The binder covers a mostly helical surface of a type II toxin-antitoxin system VapC family toxin from Glycocaulis, where leucine, valine and alanine side chains form a nonpolar patch bordered by charged and polar groups. All structures and binding effects described here are computed, and none represents an experimental observation.

Target sequence: MKTGEGAVLDASALLAVLLGEPGAAHVERYLPDAVISAVNLSEVAGKLMEKDAPAEAVRQAIAAVGLEVIAFDEAQAMVAADLRVRSRALGLSLGDRACIALGETRGASVVTCDRVWSELDSPAEIVVARPD

Starting minibinder sequence: NFNFDDDDDDSGGGRKKYRIKLVKFAVRMKSRQIMKLYESGEIDSEEAEEALEALIKKFKKLL

Predicted structure:
Amino acid sequence: MKTGEGAVLDASALLAVLLGEPGAAHVERYLPDAVISAVNLSEVAGKLMEKDAPAEAVRQAIAAVGLEVIAFDEAQAMVAADLRVRSRALGLSLGDRACIALGETRGASVVTCDRVWSELDSPAEIVVARPD
Amino acid sequence: NFNFDDDDDDSGGGRKKYRIKLVKFAVRMKSRQIMKLYESGEIDSEEAEEALEALIKKFKKLL
């Protein structure tokens, strides 16, 4: 059951949609009203530009997804710090923890393509996108 | 006209494939938006055709 808040996409979910990877169709179902942390946006854009995708092509493709970009603020930073401790065994990056923190602070579902996230102990609902 | 499919050699091929994938994705998503506007009646068929033509022209520059 969805809340009134749009889903939060992690970097893997956005990449899957942009590149047509396994799980993309599942993620696309969550795109209406979806949001992304500015941290994860930067991570995705940087990875694509490192692969010599022209910056304009990257910007246009990301814009076409229609995501609202949410700034990483102090409240989210403290939740991400707590997640470092709560989920130490999972080895989550700061980007991963920013995504989950956004979901927790908004009461929104988090959509990822990383199956390891199904092991999270989080008040946020974690949706692991599955191949069609 | 850029023919990204015809440049499928291995030198830098993965990077070229990312550009092509991103442009195809953007065109697909923006085309769906235009068609939704047409189906809702917000634009007519002539406006939709013009928007699709402009979209294709714009994104060909990125290939």

The first helix of the 63-residue binder lays Y18, L22, F25, A26 and M29 across the patch, which includes target V17, L18, L19, L48, V58, A61, A64 and V65. Flanking arginines pair with target D52 and E28, and the second helix reaches target E56 and Q60. Each round introduces substitutions into the baseline, the best binder design so far, and is compared with it.

## Round 1

The predicted effect of R15Q+R19M+V23F+L62R is negative. In the baseline, binder R15 forms a salt bridge with target D52, while R19, V23 and L62 respectively meet target P54, graze A57 and lie against E56 and Q60. The variant cannot be placed reliably, so loss of the charge pair is only one possible cause.

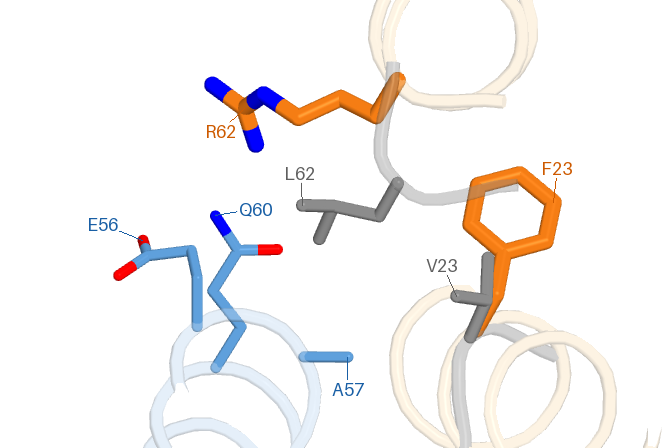
L62R and V23F are shown with target E56, A57 and Q60, with old side chains in gray, new ones in orange and target residues in blue. In every panel, a dashed line is a polar contact in that particular model; a bond that most other predictions lack is treated as absent in the text.

## Round 2

R15W+L22W+Q33R+K58L is predicted to be severely damaging. Binder L22 sits among target L18, L48, V58 and A61, where tryptophan may be too large, and R15W removes the charge facing target D52. Binder Q33 and K58 have only marginal contacts to lose. No dependable model of the new complex is available to test these explanations.

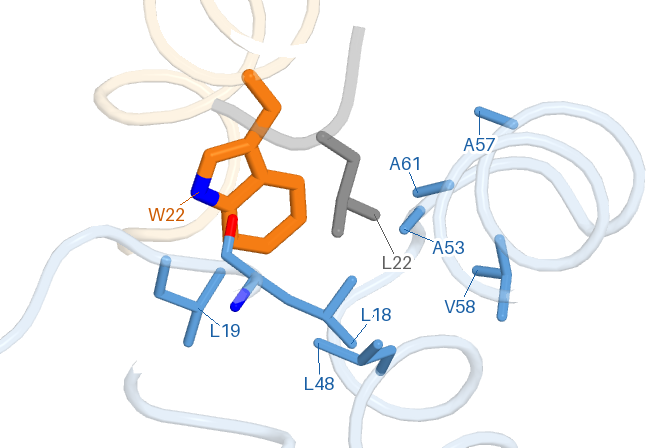
L22W, overlaid on the baseline pose, is shown with target L18, L19, L48, A53, A57, V58 and A61.

## Round 3

Y18Q+K30M+R32N+F59N is computed to be unfavorable. It removes the rings resting on target L19, L48 and K51 (binder Y18) and on target Q60 (binder F59). It also neutralizes a partner of target E28 and alters a neighbor of target A64. Reduced burial and charge pairing are plausible costs, although the variant's placement is uncertain.

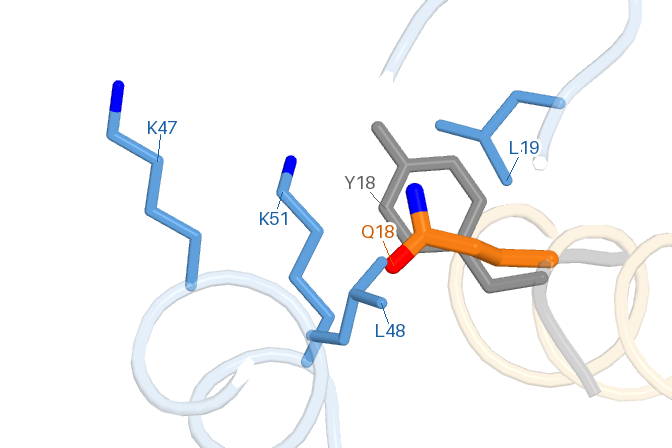
Y18Q is shown with target L19, K47, L48 and K51.

## Round 4

By the score, L22F+F25L+R32Y+L62Y is far inferior. Two binder side chains on the nonpolar patch change shape together, a salt bridge to target E28 loses its arginine, and a ring replaces the leucine beside target E56 and Q60. The resulting geometry is unresolved, but keeping the central residues hydrophobic does not by itself preserve the predicted binding.

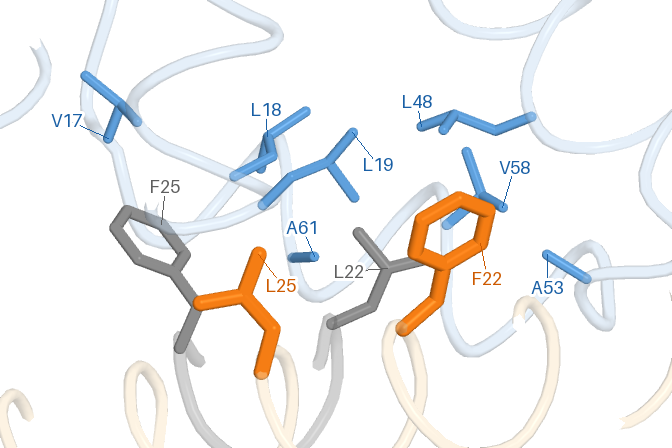
L22F and F25L are shown with target V17, L18, L19, L48, A53, V58 and A61.

## Round 5

F25V is predicted to boost binding and is carried forward. Valine keeps the contacts that phenylalanine makes with target V17 and L18 but gives up V65, while binder M29 gains contact with target E28. A compact nonpolar side chain may let the helix settle more comfortably, even though it reaches less of the target.

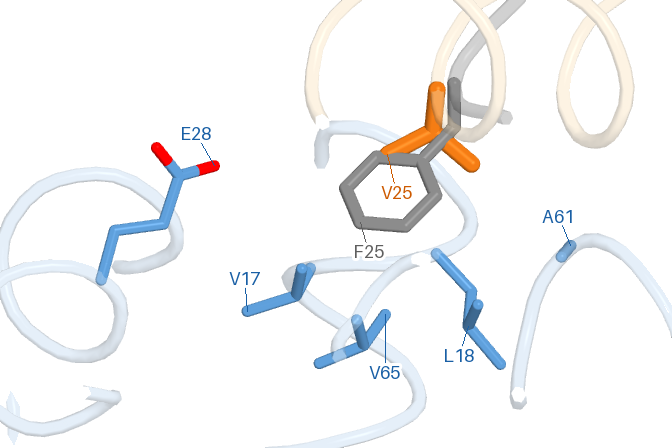
F25V is shown with target V17, L18, E28, A61 and V65.

## Round 6

F2T+R19E+K30L+F59D has a negative predicted effect. Binder E19 and L30 still touch target P54 and A64, respectively, and loop position 2 has no lasting contact in either form. Binder D59 disengages from target Q60, and binder L62 from target E56. The added carboxylates may be poorly suited to a surface that already carries D52 and E56.

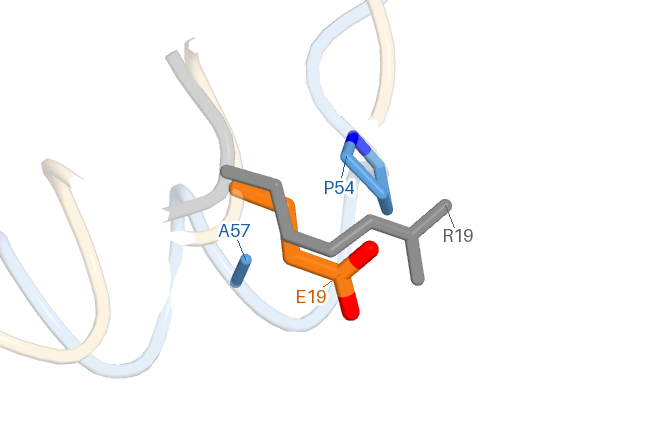
R19E is shown with target P54 and A57.

## Round 7

A26Y is predicted to diminish binding. Alanine lies against target A61, whereas tyrosine meets target Q60 and A64 instead. Contacts with target E21, A53 and V65 appear elsewhere, but binder K30, F59 and L62 lose target A64, Q60 and E56, respectively. The ring seems to displace its neighbors at a site where a methyl group fits.

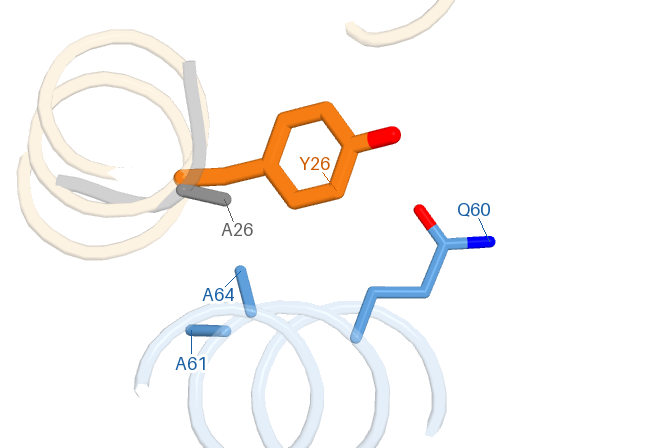
A26Y is shown with target Q60, A61 and A64.

## Round 8

R19A is computed to be favorable and joins F25V in the baseline. Alanine retains the contact with target P54, which binder R15 now also reaches, and binder Y18 gains target A53. Trimming the long, flexible arginine probably allows a closer approach to this target loop, and alanine is also well suited to a helix.

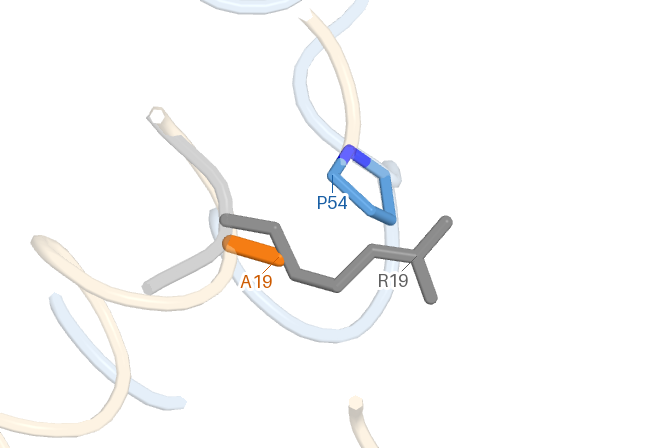
R19A is shown with target P54.

## Round 9

On the updated baseline, A26Y is computed to be strongly unfavorable. Tyrosine again exchanges target A61 for Q60 and A64, and binder F59 again parts from target Q60. The repeated result supports a size limit at position 26, although the contacts do not explain why the penalty is larger here.

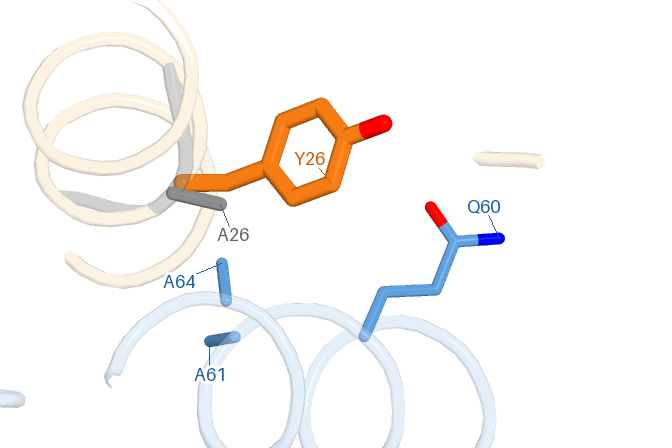
A26Y is shown beside target Q60, A61 and A64.

## Round 10

G14S+K30R+L37A+I56M is predicted to be advantageous, and all four substitutions enter the baseline. Where binder G14 only brushes target K51, serine forms a hydrogen bond to its backbone. Binder R30 stays on target A64, and binder positions 37 and 56 make no persistent target contact before or after. Further hydrogen bonds link binder Q33 to the backbone of target A64, and binder K58 to target Q60. These polar links may secure the edges of the interface, but the gain cannot be assigned to any single substitution.

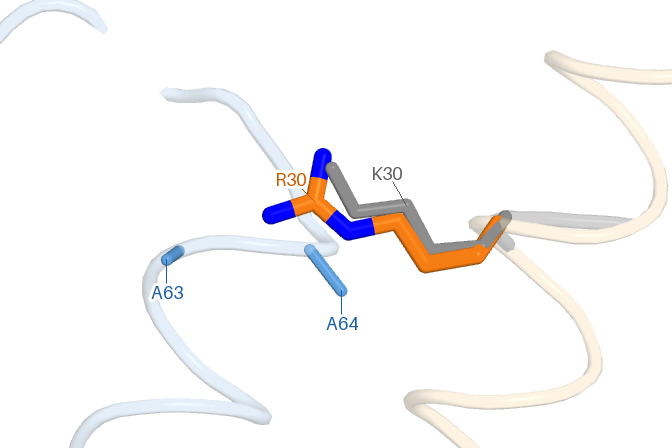
K30R is shown with target A63 and A64.

## Round 11

F59A is predicted to be tolerated, with essentially no change, and the baseline keeps F59. Alanine loses the ring's contact with target Q60, which suggests that this second-helix contact contributes little. Its loss is therefore unlikely to be the main cause of the outcomes in rounds 6, 7 and 9.

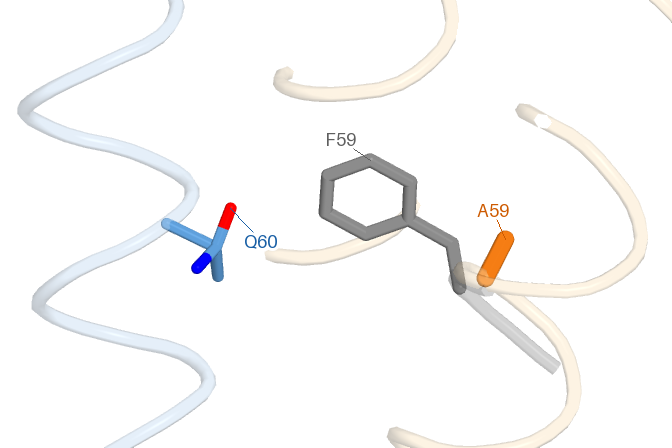
F59A is shown with target Q60.

## Round 12

The predicted effect of R28K is about neutral, and it is not adopted. Lysine preserves the salt bridge that binder R28 makes with target E28, so either positively charged side chain appears adequate here.

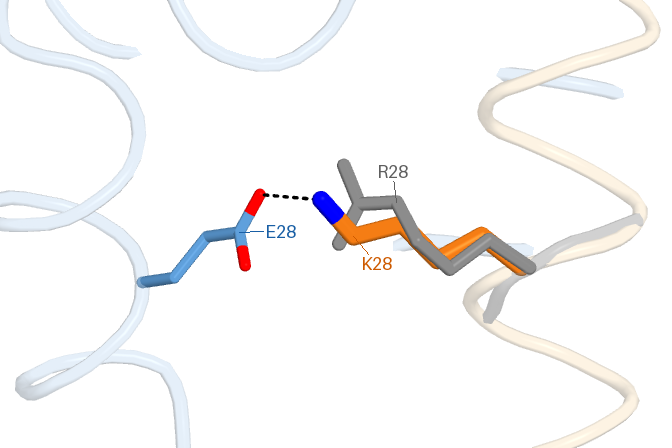
R28K is shown with target E28.

## Round 13

A19F+R30A+R32V+F59W is predicted to diminish binding sharply. Binder F19 touches target A57 as well as P54, and binder W59 remains on target Q60. However, binder A30 no longer reaches target A64, the hydrogen bond from binder Q33 to that residue disappears, and binder V32 cannot pair with target E28. These losses, renewed bulk at position 19, or both could account for the decline.

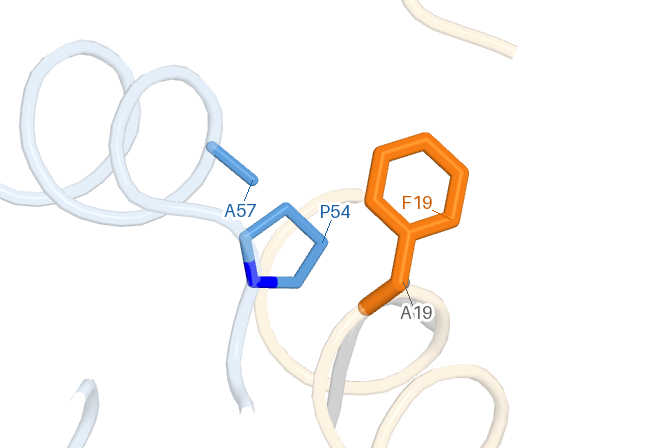
A19F is shown with target P54 and A57.

## Round 14

L22R has a strongly negative predicted effect. The baseline leucine nestles among target L18, A57, V58 and A61, and the variant has no well-defined placement. These nonpolar neighbors offer no countercharge, so burying arginine is probably costly. As a single substitution, it shows that the prediction is sensitive to position 22 itself.

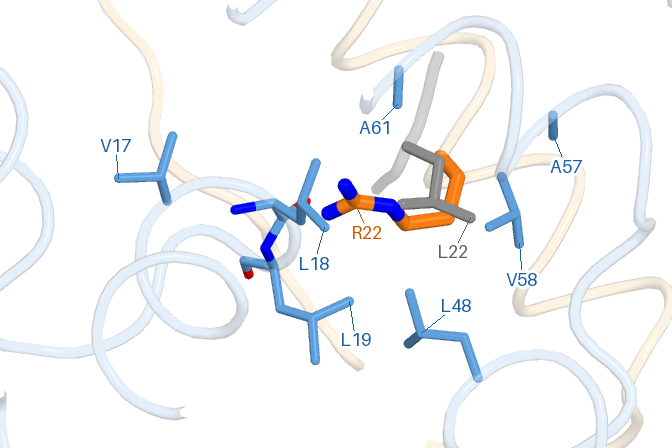
L22R, overlaid on the baseline pose, is shown with target V17, L18, L19, L48, A57, V58 and A61.

## Round 15

R15Y+L22I+A26K+K58I is far inferior by the score. It removes the groups that form the salt bridge to target D52 and the hydrogen bond to target Q60. It also changes the branching at binder position 22 and replaces the alanine facing target A61 with a long, charged chain. Any of these could contribute, and the modelled complex is too uncertain to distinguish them.

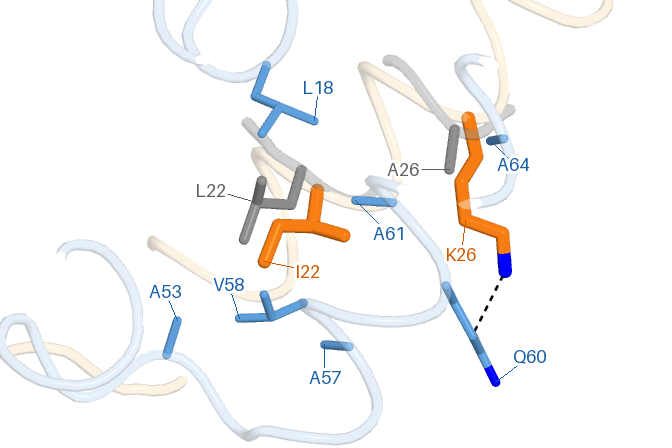
L22I and A26K are shown with target L18, A53, A57, V58, Q60, A61 and A64.

## Round 16

R15I+K21Y+V25N+R30L is predicted to be highly damaging. Binder I15 touches target D52 without a salt bridge, and binder N25 keeps target L18 but loses V17. Binder Y21 and L30 retain target L19 and A64, respectively. Although binder M29 gains target V17 and V65, the hydrogen bond to target K51 is lost, as are contacts of binder Y18 and L22 with target A53 and A57. The missing charge pair and a polar amide on the nonpolar patch are likely contributors.

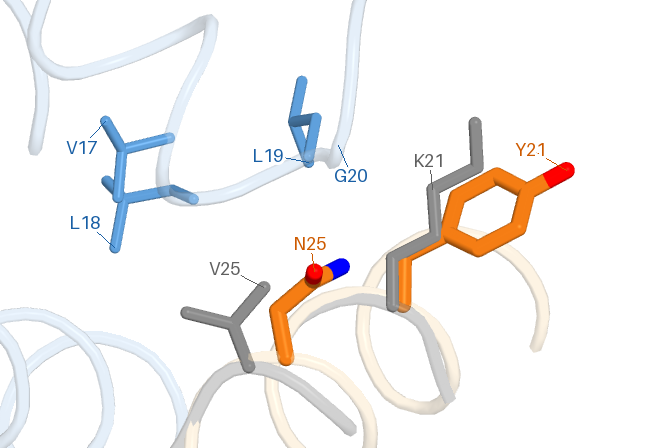
V25N and K21Y are shown with target V17, L18, L19 and G20.

## Final design and target preferences

The best design is that of round 10, which carries G14S+R19A+F25V+K30R+L37A+I56M. It is far superior to the starting design by the score, and its interface is predicted with confidence.

Final sequence: NFNFDDDDDDSGGSRKKYAIKLVKVAVRMRSRQIMKAYESGEIDSEEAEEALEALMKKFKKLL

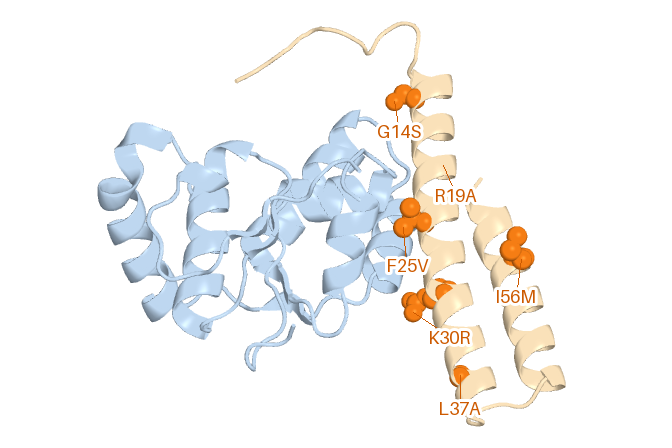
The final complex is shown with the target in pale blue, the binder in pale orange and the side chains that differ from the start as orange spheres.

The predictions favor a first helix with a compact nonpolar face. Binder L22 sits among target L18, A57, V58 and A61, and every variant that replaces it fares far worse, although only arginine is tested alone. Single substitutions favor smaller side chains nearby: alanine over arginine at 19, valine over phenylalanine at 25, and alanine over tyrosine at 26. Binder Y18 extends this face across target L19, K51 and A53.

At the rim, the favored design pairs binder R15 with target D52, and binder R28 and R32 with target E28, with lysine serving about equally at 28. Binder S14, Q33 and K58 add hydrogen bonds. Support for most of these polar contacts comes from combined substitutions and is less direct, while the ring at binder position 59 appears dispensable. The predictions argue against charge at 22 and bulk at 19 or 26 and, more tentatively, against a polar residue at 25, added acids near target D52 and E56, and removal of the flanking positive charges.